# Fitting a minibinder to a bacterial glyoxalase-family protein

How does a small protein grip a surface that mixes aromatic rings, acidic side chains and nearly bare backbone? That is the problem posed by this site on a bacterial glyoxalase/bleomycin resistance protein/dioxygenase. Rings offer nonpolar surface, carboxylates need water or polar partners, and glycines have no side chain to hold.

Target sequence: MSNQFVWVDIPVVDLDRAIAFYSSVLTGTVSREGGPGFFFGLLPHADHGVSGCLYQPGPDNAPSRHGPLIYLNATGRLREAVQAVQDHGGSVIQAVHQIGEHGWRAIVIDSEGNRIALHAPTV

Starting binder, 90 residues: SRELIDYFSMRLFSTRRLFINAYREGGKIILVVEIKDKNGNVLAKLVVSADEDDPKALKKYVKAIRKFLRENGYLRFMFPVIRFLEVLSQ

Folding the sequences together gives this model.
Amino acid sequence: MSNQFVWVDIPVVDLDRAIAFYSSVLTGTVSREGGPGFFFGLLPHADHGVSGCLYQPGPDNAPSRHGPLIYLNATGRLREAVQAVQDHGGSVIQAVHQIGEHGWRAIVIDSEGNRIALHAPTV
Amino acid sequence: SRELIDYFSMRLFSTRRLFINAYREGGKIILVVEIKDKNGNVLAKLVVSADEDDPKALKKYVKAIRKFLRENGYLRFMFPVIRFLEVLSQ
């Protein structure tokens, strides 16, 4: 059975602001890719892992506090990542808390208005 | 002579990068697609072209580049490539 998630697109209003936010929050640097007609932020990824991009929203996909909740990897640095959220223009909806046997998470709003989760198996 | 009219590049796995350069020449748009290693060596290359006014040009580019990325193990990176091709075709 293959993994069901293959790519994630995150709509962002200000690409450079979002790149700075996610580069501070995630383990690894978001790179600015593309060219003059279309720039995007490429999320850091391991070889063969799921990846995604930060991109300008279209009419059908804009930053939102609603809809699916994407869990991003903060293994080994969850509390530091939550601090980076606050330092780079985001906000905290739910502080770091345990989710049963599945580890720990925080629910935050990114610099662009998207609701996301940060997750680690331990703190 | 061919005129560079647009370009696209992005990081792939294992320090490799994808490059797409778009050229106009003789009423055609020519895409040169390359996968390069960290030292700039070309590991794989595709050239695909279509007449600038061909209503099927976008489909031709998408088909060729999807096949190229699949054959080289980078099919998932087609998502941002499609967006670039759509912008190029406007």

The binder's first strand runs along target Glu33 to Pro36 and reaches the loop around target Asp47. Its second helix lies across target Trp7, Phe38 and Phe40. All structures here are modelled, and the effects on binding are predicted from them rather than measured. Each variant is made from the best design so far and compared with it.

## The helix beside target Gly37 and Phe38

Which label fits the predicted effect of R83H: beneficial, detrimental or neutral?

Neutral. Binder Arg83 forms a salt bridge with target Asp9 and rests against target Phe38 and Tyr55. Histidine keeps the aromatic contacts but gives up the bridge, while binder Phe8 loses touch with target Phe38. The charge pair therefore seems dispensable here. The starting design remains the reference.

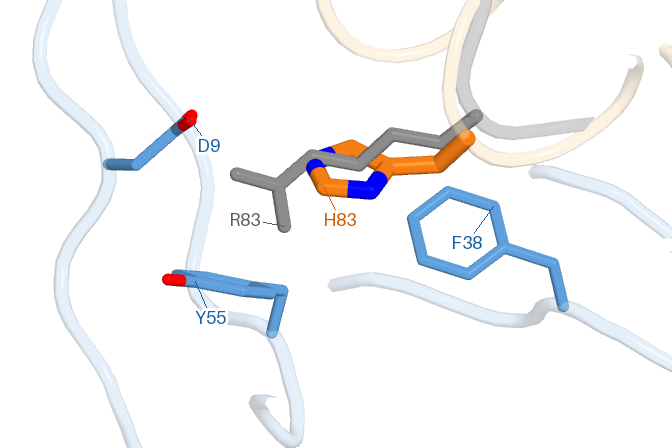
R83H beside target Asp9, Phe38 and Tyr55, with the old side chain gray, the new one orange and target residues blue. Only one of the repeated predictions is pictured each time, with dashes for its possible hydrogen bonds; the text counts only contacts that most of the models share.

Is the V87A variant expected to bind more tightly than the best design so far?

No, predicted binding is essentially unchanged. Binder Val87 sits against target Gly37, which the shorter alanine hardly reaches. Elsewhere, binder Arg76 gains packing and a backbone hydrogen bond at target His48, and binder Phe8 leaves target Phe38. These shifts may cancel, and the mutation is not kept.

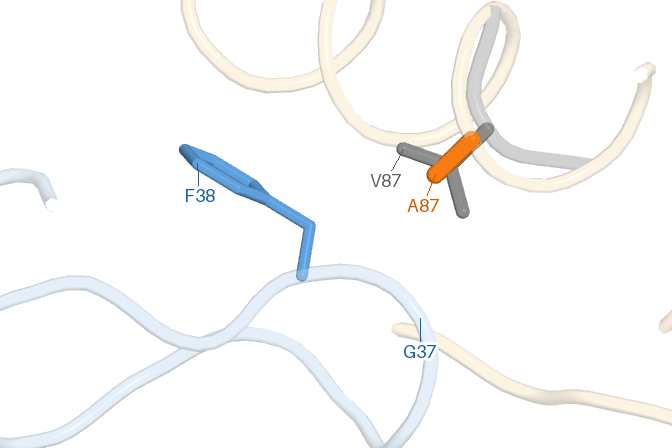
V87A near target Gly37 and Phe38.

## The binder's strands

Does the D6K+R17Y variant gain or lose predicted affinity?

It loses predicted affinity. Binder Asp6 only grazes target Pro36 and Gly37, and lysine does no more than graze Pro36. Binder Arg17 has a salt bridge with target Glu33, whereas tyrosine finds no lasting partner. On the helix, binder Phe84 settles onto target Phe38 and binder Val87 leaves target Gly37. The missing bridge is a plausible cause, but neither mutation is tested alone. Both are dropped.

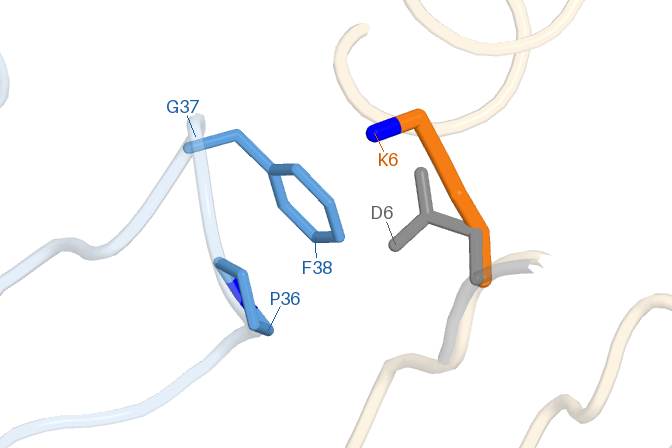
D6K near target Pro36, Gly37 and Phe38.

With S9T, is modelled binding tightened or loosened?

Seemingly neither. Binder Ser9 hydrogen-bonds to target Gly34, backbone to backbone, and threonine does the same. Such a bond uses no side-chain atoms, which probably explains why an added methyl group matters so little. Serine stays.

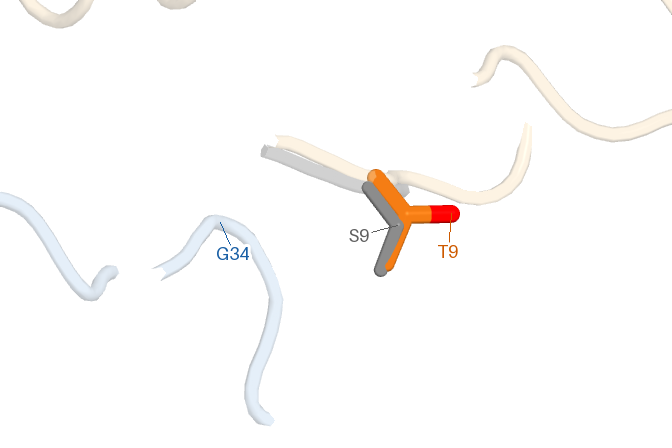
S9T beside target Gly34.

Does F13T improve predicted binding?

Yes. Binder Phe13 lies against target His45, Asp47 and His48, while threonine keeps only Asp47. However, new hydrogen bonds link binder Arg11 to target His45 and binder Arg76 to the backbone of target Asp47, though binder Phe8 loses target Phe38. A small polar residue may suit this polar loop better than a bulky ring does. This variant becomes the best design so far.

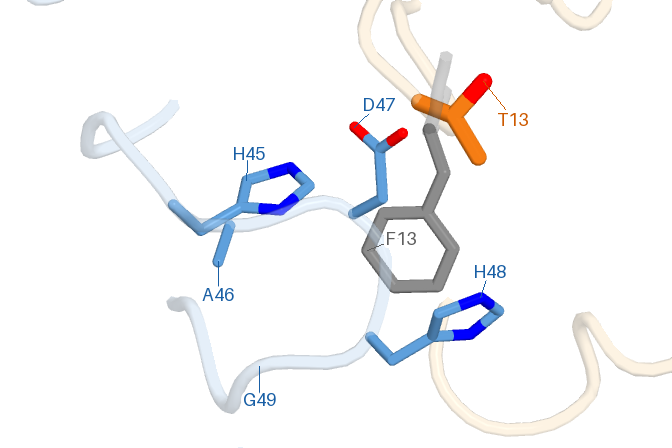
F13T beside the target loop from His45 to Gly49.

## The helix across target Trp7 and Phe38

Can you tell whether the F84W variant loses or gains computed affinity?

It gains computed affinity. Binder Phe84 only brushes target Phe38, whereas tryptophan makes full contact with it. The larger indole ring appears to span a gap that phenylalanine leaves open. Trp84 is carried forward alongside Thr13.

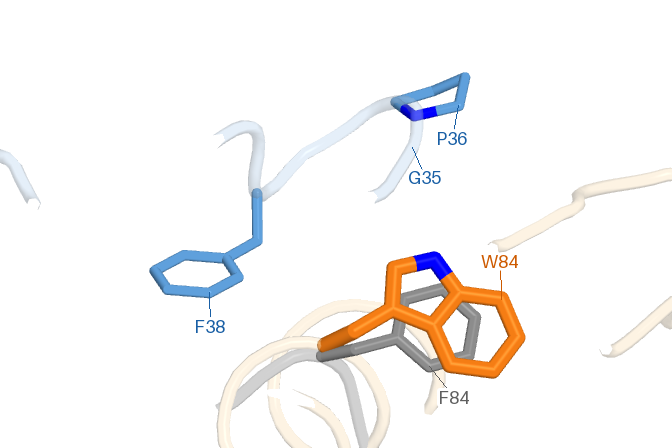
F84W near target Gly35, Pro36 and Phe38.

Is R76Q predicted to be beneficial, detrimental or neutral?

Neutral. Binder Arg76 donates hydrogen bonds to the backbone of target Asp47 and Gly49. Glutamine loses these and leans on target Trp7 instead. One kind of contact may be standing in for the other, and arginine is retained.

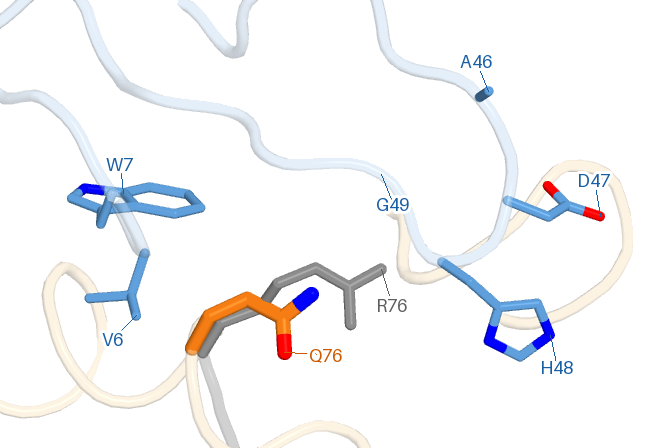
R76Q among target Val6, Trp7 and the loop from Ala46 to Gly49.

Is the F79P+W84F variant modelled to bind more tightly than the best design so far?

No, modelled binding is about the same. Binder Phe79 covers target Val6 and Trp7, but proline reaches only Trp7. Returning binder Trp84 to phenylalanine reduces its contact with target Phe38 to a light touch. Given the earlier benefit of tryptophan, a loss would be a reasonable guess, and the contacts do not explain its absence. Neither mutation is adopted.

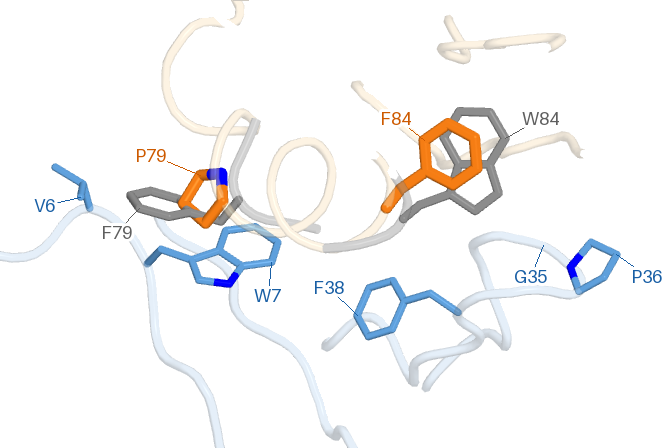
F79P+W84F with target Val6, Trp7, Gly35, Pro36 and Phe38.

## Around the target's His45 to Gly49 loop

Does the T13F variant gain or lose affinity in the prediction?

It loses predicted affinity. Binder Thr13 touches just target Asp47, and the restored phenylalanine again adds target His45 and His48. The preference for threonine thus holds with binder Trp84 present. More contact need not be better, perhaps because the ring shields polar groups from water without offering hydrogen bonds in return. Thr13 stays.

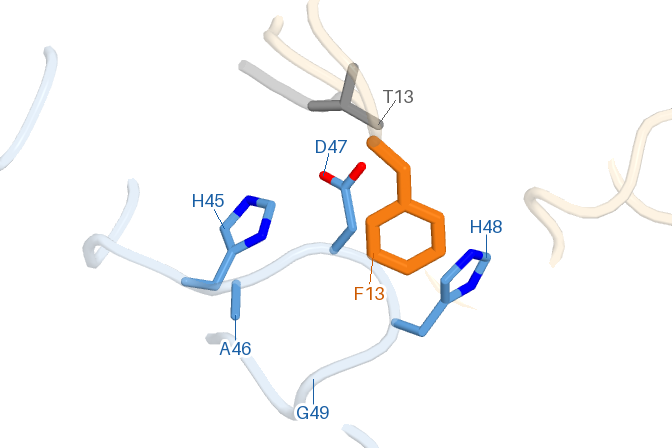
T13F beside target His45, Ala46, Asp47, His48 and Gly49.

With R11K+W84Y, is predicted binding tightened or loosened?

Loosened, by the look of it. Binder Arg11 rests on target His45, while lysine lies against target Leu42 and makes a backbone hydrogen bond to target Glu33. Tyrosine at binder position 84 contacts target Phe38, as tryptophan does. Binder Phe8 also regains Phe38, and binder Val87 loses target Gly37. This variant alone cannot show which mutation is responsible, and both are set aside.

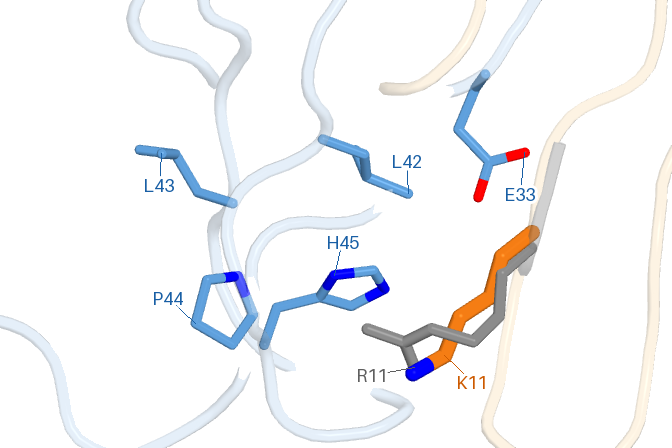
R11K near target Glu33, Leu42 and His45.

Does S14D+R76M improve computed binding?

No, it makes computed binding worse. Binder Ser14 holds target Asp47 through backbone and side-chain hydrogen bonds, but aspartate scarcely meets it and brings a like charge nearby. Methionine cannot replace the hydrogen bonds of binder Arg76 and only skims target Val6, Trp7 and Gly49. Binder Met10 also loses target Leu42. Since R76Q is tolerated, suspicion leans toward S14D, though its effect is not isolated. Neither is kept.

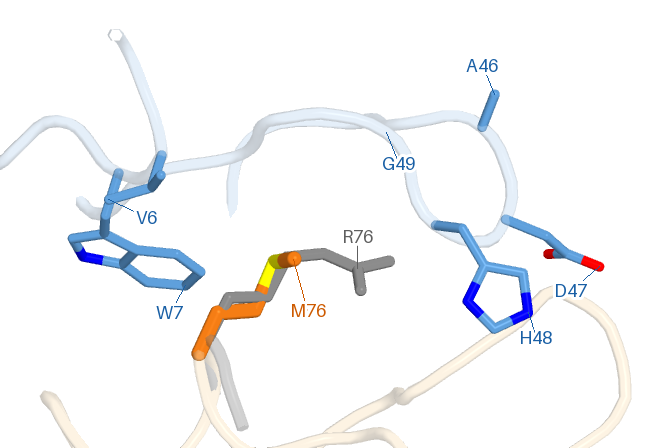
R76M near target Val6, Trp7, Asp47 and Gly49.

## Near target Asp9 and Glu33

Would you expect the R83Y variant to lose or gain affinity?

Neither gain nor loss is predicted. Tyrosine replaces the salt bridge between binder Arg83 and target Asp9 with a hydrogen bond and close packing. It keeps target Phe38 but loses target Tyr55. Together with R83H, this suggests that a polar aromatic side chain can serve here without a positive charge. Arg83 remains.

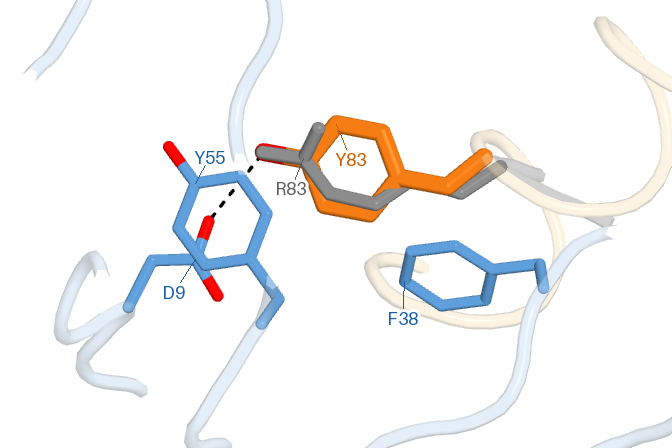
R83Y beside target Asp9, Phe38 and Tyr55.

Which describes the modelled effect of R11K alone: beneficial, detrimental or neutral?

Neutral. The contact between binder Arg11 and target His45 disappears, and lysine makes only glancing contact with target Glu33 and Leu42. That tolerance points to W84Y, alone or in combination, as the source of the loss in R11K+W84Y. Arginine is left in place.

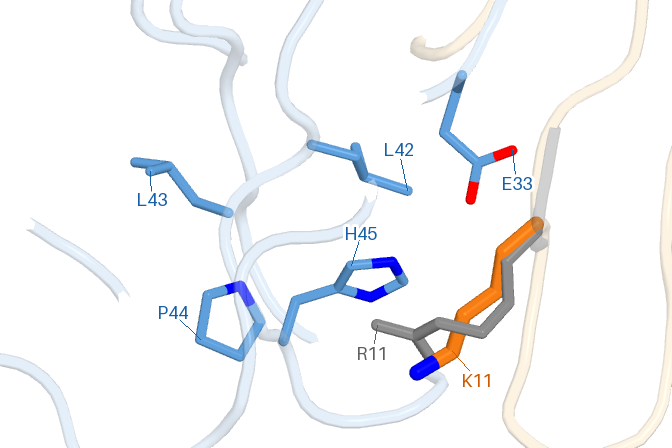
R11K with target Glu33 and Leu42 to His45.

## The glycine-rich loop and its aromatic neighbours

Is the D6S+V87A variant predicted to bind more tightly than the best design so far?

Yes, it is predicted to bind more tightly. The mutated sites change little: binder position 6 still grazes target Pro36, and position 87 still sits on target Gly37. Binder Trp84, however, moves from target Phe38 onto Gly35 and hydrogen-bonds to the backbone of target Pro36. Alanine might make room for this, but V87A is neutral in the starting design and D6S is never tested alone, so the credit belongs to the pair. Both are carried forward.

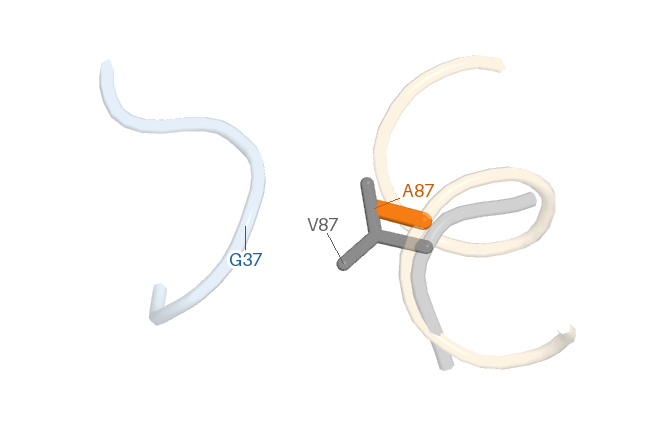
V87A beside target Gly37.

Does the F79M variant gain or lose modelled affinity?

Neither; modelled affinity is conserved. Binder Phe79 touches target Val6 and Trp7, and methionine keeps only Trp7. Proline does likewise in the earlier paired variant, so the Val6 contact looks expendable. Phe79 is retained.

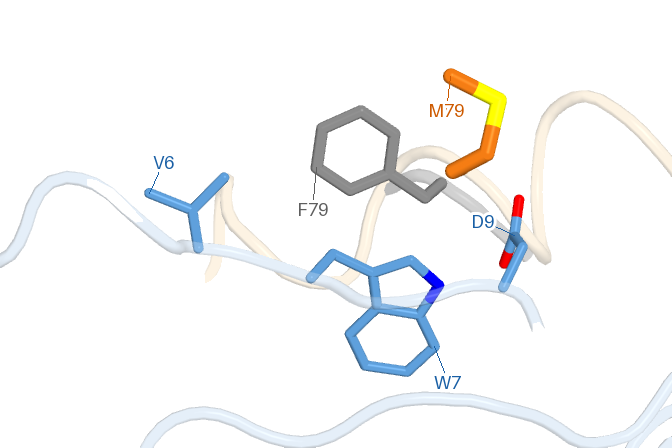
F79M near target Val6, Trp7 and Asp9.

With W84M, is computed binding tightened or loosened?

Loosened, it appears, and by a large margin. Binder Trp84 lies on target Gly35 and hydrogen-bonds to the Pro36 backbone. Methionine does neither and turns to target Phe38. Binder Phe8 and Ala87 also move onto that ring, while binder Arg83 leaves it and Ala87 loses target Gly37. A broad, flat indole with an NH donor probably matches exposed backbone in a way that a flexible thioether cannot. Trp84 stays.

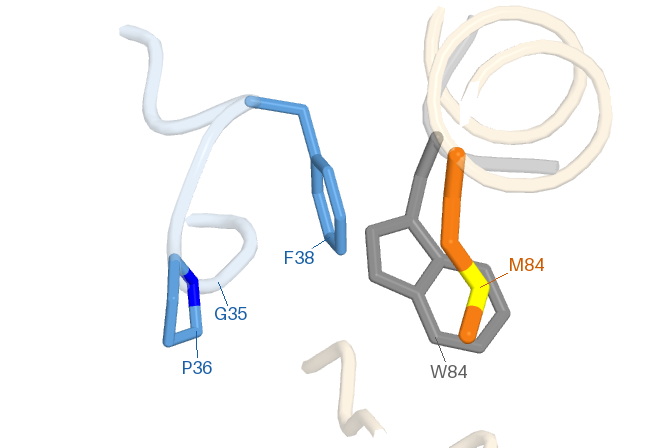
W84M near target Gly35, Pro36 and Phe38.

Does F79Y+R83L improve predicted binding?

No, it makes predicted binding worse. Tyrosine at binder position 79 keeps target Trp7 and trades target Val6 for Asp9. Leucine at binder position 83 keeps target Phe38 but loses Tyr55 and the salt bridge to Asp9. Histidine also loses that bridge without penalty, so the cause may instead be leucine's lack of polarity, tyrosine crowding the carboxylate, or both. The pair is not adopted.

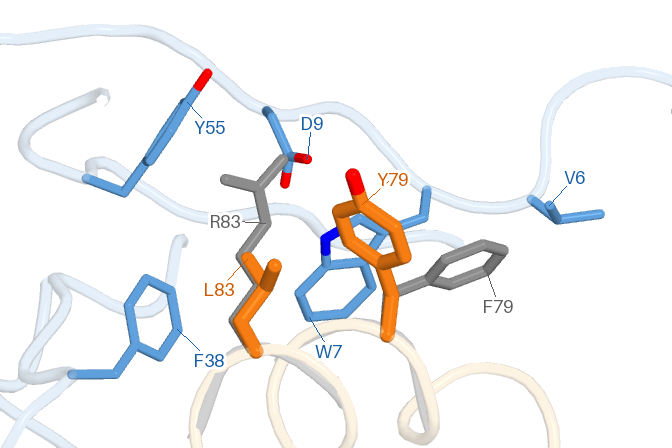
F79Y+R83L among target Val6, Trp7, Asp9, Phe38 and Tyr55.

## The whole interface

The best design overall carries D6S+F13T+F84W+V87A. It is predicted to bind far better than the starting design, and its interface is modelled with confidence.

Final sequence: SRELISYFSMRLTSTRRLFINAYREGGKIILVVEIKDKNGNVLAKLVVSADEDDPKALKKYVKAIRKFLRENGYLRFMFPVIRWLEALSQ

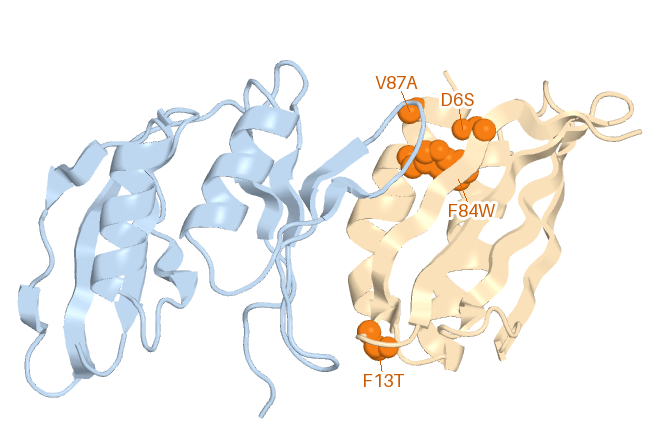
The final complex, with the target pale blue, the binder pale orange and the side chains that differ from the start as orange spheres.

On the binder's helix, the predictions most clearly favor tryptophan at position 84, lying on the target's glycine-rich loop and hydrogen-bonding to its backbone. The small binder residues Ser6 and Ala87 are favored as a pair. Binder Phe77, Phe79 and Pro80 cover target Trp7, and methionine also serves at 79. Position 83 accepts arginine, histidine or tyrosine, all combining a flat surface with polar atoms, and position 76 accepts arginine or glutamine.

On the binder's first strand, the predictions favor small, polar threonine at 13 and allow serine or threonine at 9 and arginine or lysine at 11. Binder Tyr7, Phe8 and Met10 supply packing, although no variant tests them. Binder Ser14 and Arg17 give target Asp47 and Glu33 polar partners and look worth preserving, on the evidence of paired mutations only.

The predictions disfavor methionine at binder position 84 most strongly, along with phenylalanine at 13 and probably tyrosine at 84. They also count against D6K+R17Y, S14D+R76M and F79Y+R83L, each of which takes a polar partner away from a target carboxylate.